Side-chain swaps in a minibinder against a reverse transcriptase-like protein

The target is a reverse transcriptase-like protein from a Chloroflexota bacterium, possibly just one domain of it. The binder is a 64-residue miniprotein.

Target sequence: MIEITLVFEGGSRGNPGAGFGRYAIIKGNQRTVTHLEFGGTMTTPEAEYDTLITALETLVHQERASETALTIQGSSQLVVNQLKGIWRTREVRLRHRFDRVSDLLGQFRSVRLSRIPRERVTRLLKH

Starting binder: DDDDFDLVIRNTADGRLLFLLSPRDRDDGEAEPAALRVPVPRSDADAFREAARRLREAWRRRRR

The site on the target includes a strand from S110 to I116, helical residues such as K84, R95, F98, D99, S102, L105 and G106, and a loop from G85 to T89. The binder's first strand pairs with the target's strand, while its helix lies across the helical residues and the loop.

All structures and binding outcomes here are computer predictions, not measurements. Each round makes one or two swaps in the best design so far, called the incumbent, and is compared with it.

Round 1. Problem: What does V8I, in the binder's first strand, do to predicted binding? Solution: It is essentially unchanged. Valine rests against the target's R112, and isoleucine does the same. Both are branched residues suited to strands, and the extra carbon finds no new partner. The starting design remains the incumbent.

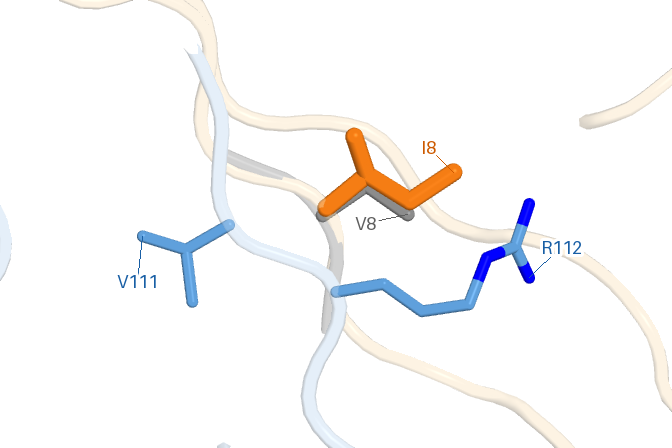
V8I is shown near target V111 and R112, with the old side chain gray, the new one orange and target residues blue. Throughout, dashed lines are the polar contacts of just the one model drawn; a bond that most other predictions lack is treated as absent in the text.

Round 2. Problem: How does the binder fare with N11D in its first strand and F48L in its helix? Solution: It ranks worse and is set aside. N11 donates a hydrogen bond to the backbone of target G106 and pairs with R109, while F48 lies against target F98, S102 and L105. The variant cannot be placed reliably. Aspartate lacks the amide donor and leucine offers less surface than phenylalanine, so either could be responsible.

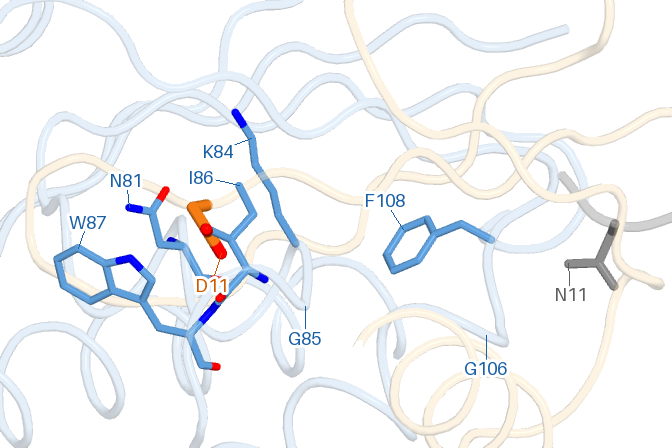
N11D is shown with the variant laid onto the earlier pose, and with target K84, G106 and F108 among the residues drawn.

Round 3. Problem: What happens when V8I is combined with S43V, in a binder loop? Solution: Computed binding stays about level. I8 again meets target R112, and V43 settles against target D103, which serine only grazed. Elsewhere, binder D6 loses contact with L113, R24 loses its hydrogen bond to the R115 backbone, and R49 loses its salt bridge to D99. The changes may offset one another, and neither swap is kept.

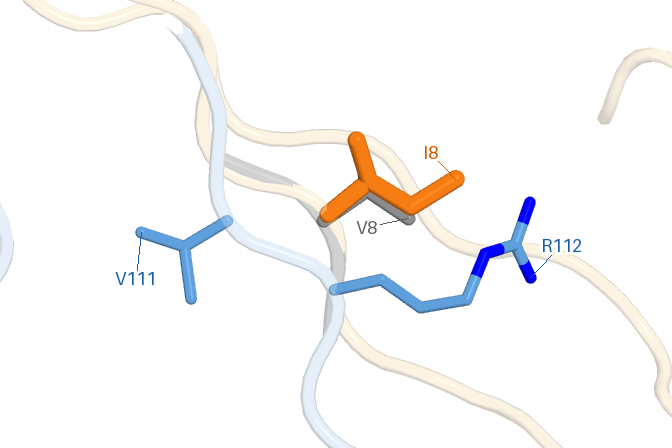
V8I is shown beside target V111 and R112.

Round 4. Problem: Where do F48I and L55F, both in the binder's helix, leave the design? Solution: Predicted binding is reduced. F48 had covered target F98, S102 and L105, and L55 had only brushed K84. The variant has no dependable pose and is dropped. Losing the ring at 48 is a suspect shared with round 2, but added bulk at 55 could also be the cause.

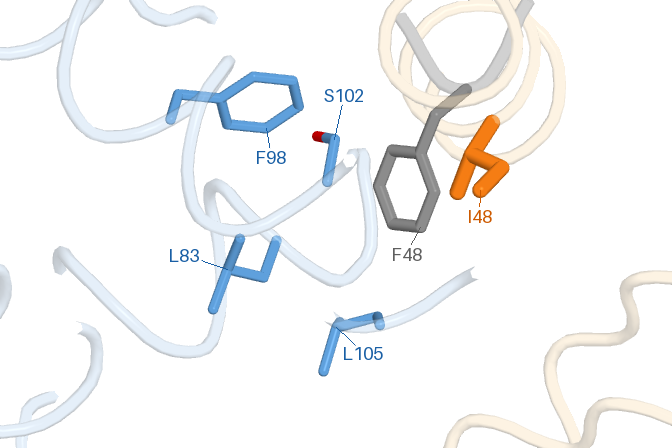
F48I is shown near target L83, F98, S102 and L105, with the variant laid onto the earlier pose.

Round 5. Problem: What follows from D3V, near the binder's N-terminus, together with S22T in its second strand? Solution: The variant is a poorer predicted binder and is discarded. D3 lies at the fringe of target N81, K84 and R115, and S22 at the fringe of R112. Such light contacts do not explain why the model can no longer settle on a pose, though removing an acid near basic residues may contribute.

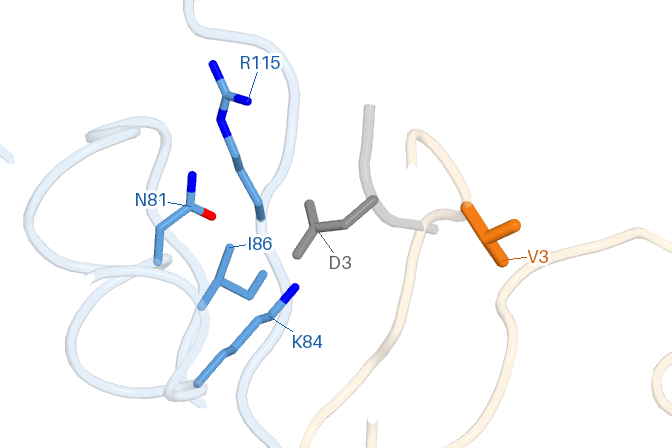
D3V is shown with target N81, K84, I86 and R115.

Round 6. Problem: How does L17M, in the binder's second strand, compare with the incumbent? Solution: The two rank about equally. Leucine sits against target G106, whereas the more flexible methionine only skims G106 and S102. Binder N11 shifts its hydrogen bond from the G106 backbone to that of L105 and trades side-chain contact with R109 for G106, and D6 loses contact with L113. This edge seems to tolerate some rearrangement. Leucine stays.

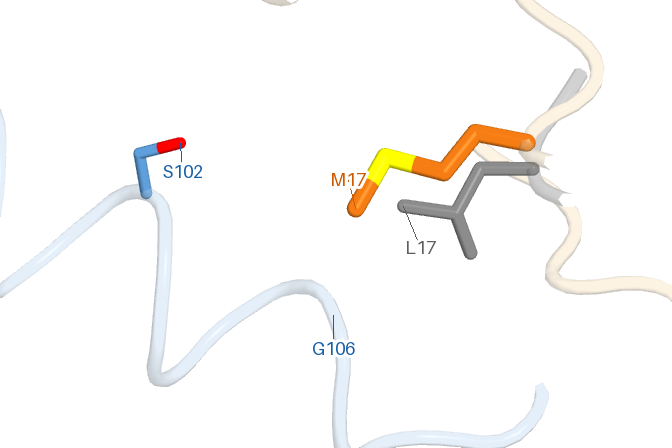
L17M is shown next to target S102 and G106.

Round 7. Problem: What is the effect of L7H, in the binder's first strand? Solution: Computed binding goes down sharply. L7 nestles against target K84 and L113 and forms a backbone hydrogen bond with L113. With histidine, no reliable complex emerges. A polar ring probably fits badly between a leucine and the hydrocarbon stem of a lysine, and may disrupt the strand pairing. This lone swap marks L7 as important, and it is retained.

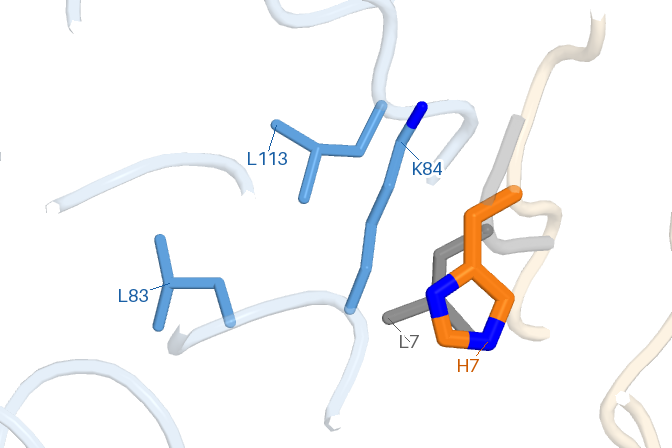
L7H is shown among target L83, K84 and L113.

Round 8. Problem: How does the design respond to N11E in the first strand plus R24D in a loop? Solution: It ranks worse, and the incumbent stands. Binder N11 and R24 had hydrogen-bonded to the backbones of target G106 and R115, and the variant's placement is uncertain. Carboxylates cannot donate hydrogen bonds to backbone carbonyls, which is a plausible cost at either position. As in round 2, the second swap prevents blaming position 11 alone.

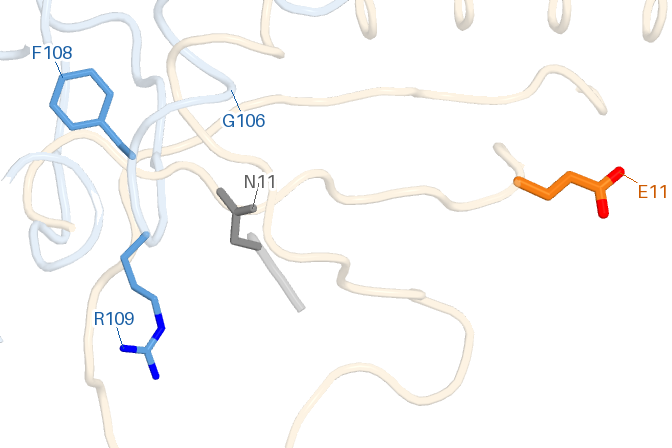
N11E is shown near target G106, F108 and R109, with the variant laid onto the earlier pose.

Round 9. Problem: What does the charge reversal R49E do in the binder's helix? Solution: Predicted binding is improved. Arginine forms a salt bridge with target D99 but sits close to the like-charged R95. Glutamate gives up D99, bridges to R95, accepts a hydrogen bond from the T89 backbone and keeps the contact with F98. Turning repulsion into attraction likely explains the gain. The R49E design becomes the incumbent.

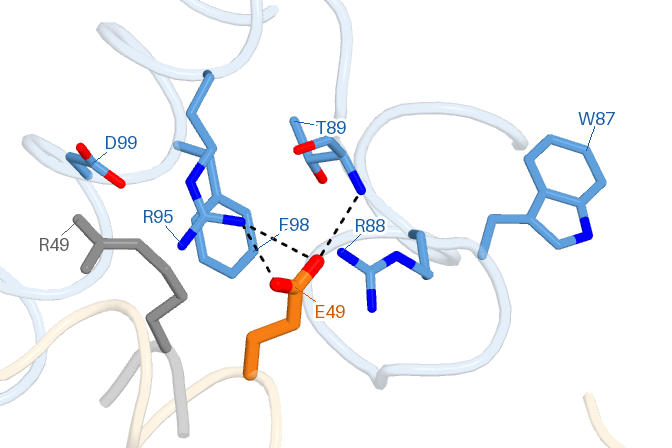
R49E is shown with target R88, T89, R95, F98 and D99 among the residues drawn.

Round 10. Problem: What comes of F5H in the first strand together with R53H in the helix? Solution: Computed binding goes up. H5 keeps the hydrogen bond that the F5 backbone made to target K84. Where R53 hardly reached target G85, H53 bonds to its backbone and leans against R88. Binder E49 and E50 also gain salt bridges to R88, perhaps because a competing positive charge is gone. The new contacts cluster around 53, but the swaps are not tested separately. Both are carried forward.

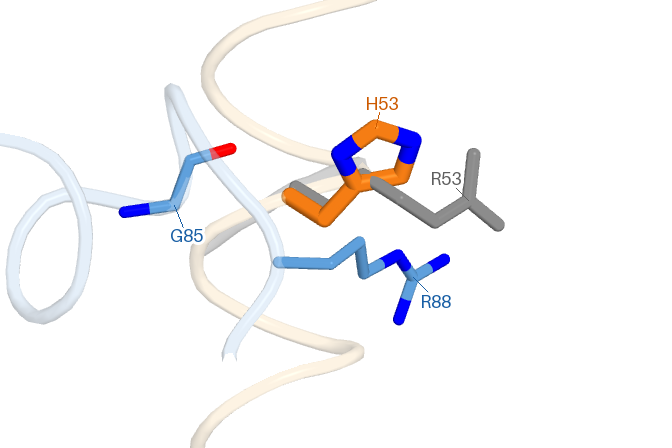
R53H is shown beside target G85 and R88.

Round 11. Problem: How does the incumbent change with D28T in a loop and R56S in the helix? Solution: The result is a better predicted binder. T28 gives up the salt bridge that D28 made with target R112. Serine at 56 keeps the contact with target I86 while removing a positive charge near K84. Binder D2 now hydrogen-bonds to N81 and, through its backbone, to K84. Relief of repulsion may outweigh the lost bridge, although neither swap can claim the credit alone. Both join the incumbent.

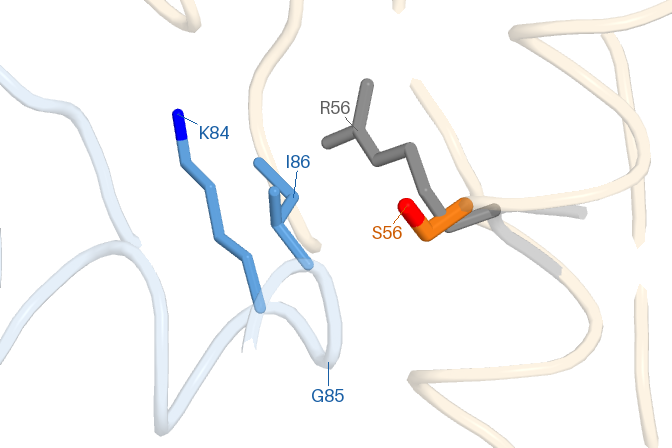
R56S is shown with target K84, G85 and I86.

Round 12. Problem: What do I9V in the first strand and A45S in the helix achieve together? Solution: Predicted binding holds about steady. V9 preserves the backbone pairing with target V111 but no longer reaches L105 as isoleucine did. S45 stays against target D99, like alanine, and adds a hydrogen bond to it. A small loss and a small gain may cancel, and the pair is not adopted.

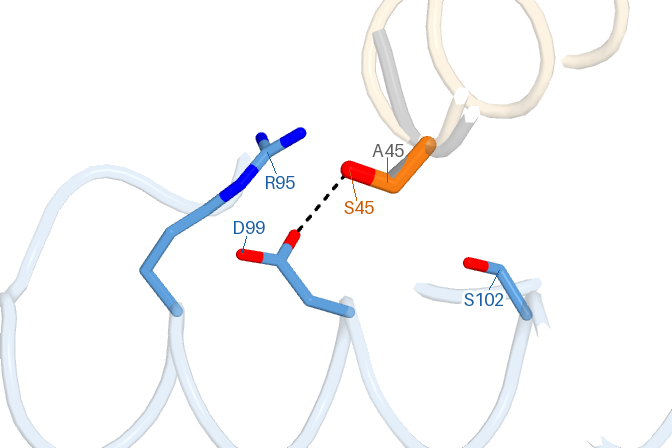
A45S is shown near target R95, D99 and S102.

Round 13. Problem: How do L17P in the second strand and A45K in the helix affect the ranking? Solution: The variant ranks worse and is not kept. P17 loses leucine's contact with target G106, and K45 loses alanine's contact with D99 without forming a lasting salt bridge. Despite new contacts for binder H5 and N11, E49 sits less closely against R88 and A52 leaves K84. Proline may distort the strand, or lysine may be too long and too near target R95.

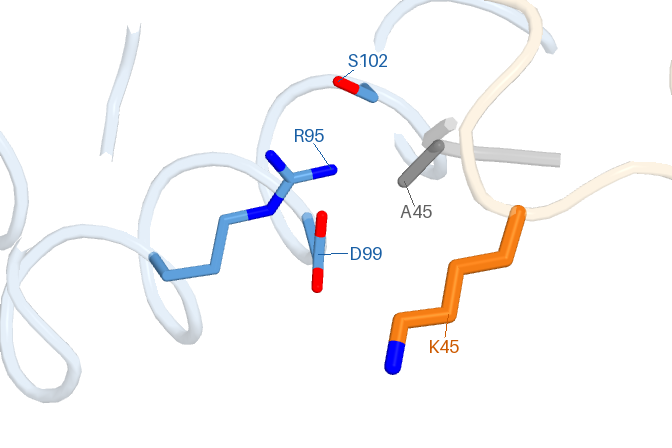
A45K is shown with target R95, D99 and S102.

Round 14. Problem: What results from D2E near the N-terminus and A52Y in the helix? Solution: Predicted binding is greatly reduced. D2 had engaged target N81, K84, I86 and R115, whereas E2 merely grazes R115 and P117. Tyrosine extends alanine's contact with K84 to L83, G85 and F98, but binder F48 loses F98, A45 loses D99 and D6 loses L113. The large ring may wedge the helix away, though the lost D2 contacts could matter as much. Both swaps are rejected.

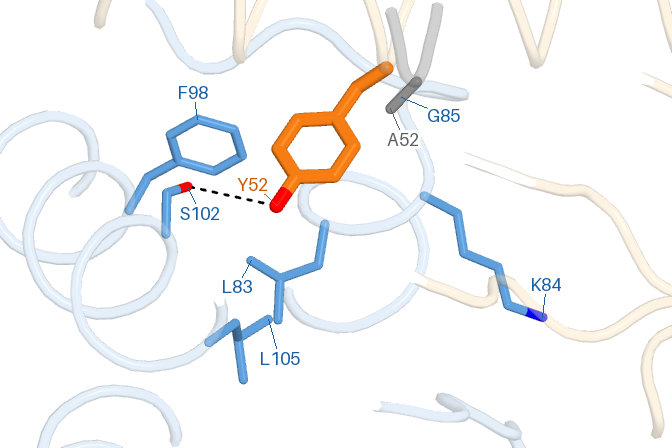
A52Y is shown amid target L83, K84, G85, F98, S102 and L105.

Round 15. Problem: What does R10H do in the binder's first strand? Solution: It makes little difference to computed binding. Arginine only brushes target R109 and S110. Histidine sits more closely against S110, while binder N11 loses a hydrogen bond to the F108 backbone. Position 10 appears peripheral, and the incumbent keeps its arginine.

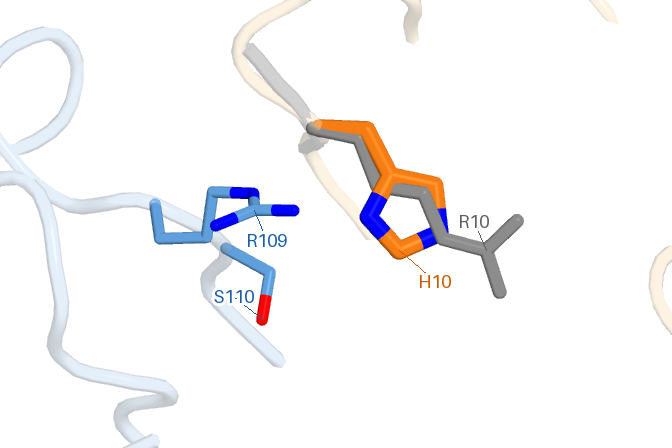
R10H is shown beside target R109 and S110.

Round 16. Problem: How does the binder fare with I9Y in the first strand and S56N in the helix? Solution: It ranks far worse, so the incumbent stays. I9 had touched target L105 and paired with the V111 backbone, and S56 had touched I86. The binder now adopts a different pose in which neither new residue holds a contact. Since valine preserved the pairing at 9, tyrosine may simply be too bulky there, but S56N is not ruled out.

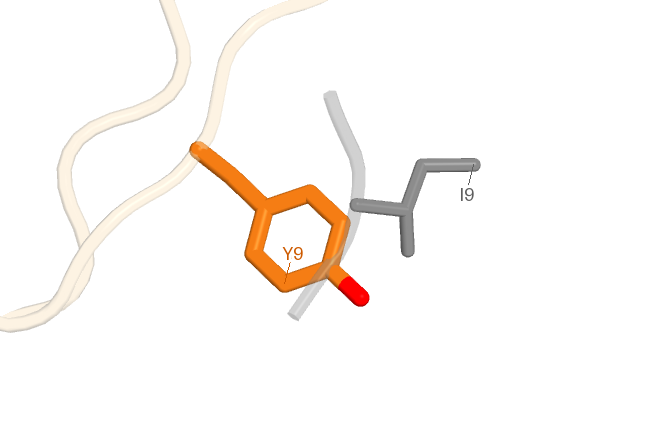
I9Y is shown with the old binder laid onto the new pose, and no target residue is close enough to be drawn.

Round 17. Problem: What is the effect of F48Y, in the binder's helix? Solution: Predicted binding is about the same. Tyrosine keeps phenylalanine's contacts with target F98, S102 and L105, reaches L83 and hydrogen-bonds to its backbone, while binder A52 loses contact with K84. The site evidently accommodates either ring, with no net benefit from the hydroxyl. F48 remains.

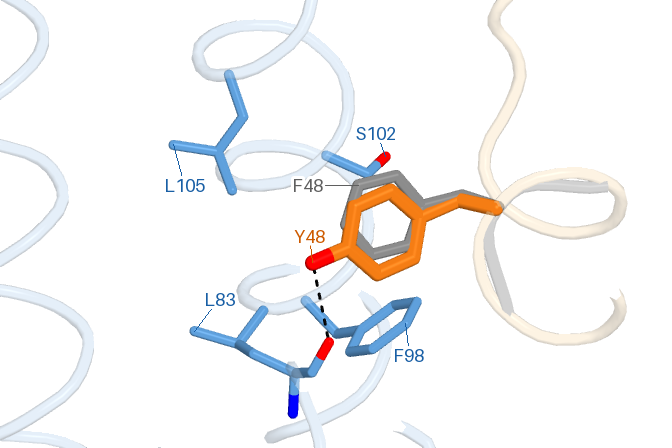
F48Y is shown with target L83, F98, S102 and L105.

The best design overall is the incumbent from round 11, which carries F5H, D28T, R49E, R53H and R56S. It ranks far better than the start, and its interface is predicted with confidence.

Final binder: DDDDHDLVIRNTADGRLLFLLSPRDRDTGEAEPAALRVPVPRSDADAFEEAAHRLSEAWRRRRR

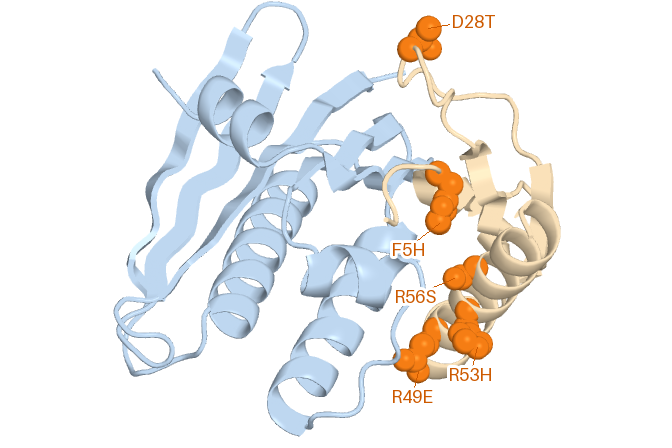
The final complex is shown with the target pale blue, the binder pale orange and the side chains that differ from the start as orange spheres.

Against this target, the predictions favor a binder strand that pairs with the backbone of R109, V111 and L113. That strand does best with leucine at binder position 7, a branched aliphatic residue at 8 and 9, and asparagine at 11 to donate hydrogen bonds near target G106. In the binder's helix, they favor an aromatic ring at 48 over target F98 and L105, with small residues at 45 and 52. The evidence for 9, 11, 45 and 52, and against aliphatic residues at 48, comes only from paired swaps.

The predictions also favor matching the basic surface formed by target K84, R88, R95 and R115. Glutamate at binder 49 is the clearest case, and the best design adds histidine at 53 and serine at 56 while keeping acids at 2, 3, 46 and 50. They disfavor histidine at 7 and arginine beside the target's R95. More tentatively, they argue against arginine at 53 and 56, acids at 11, proline at 17, and large rings at 9 or 52.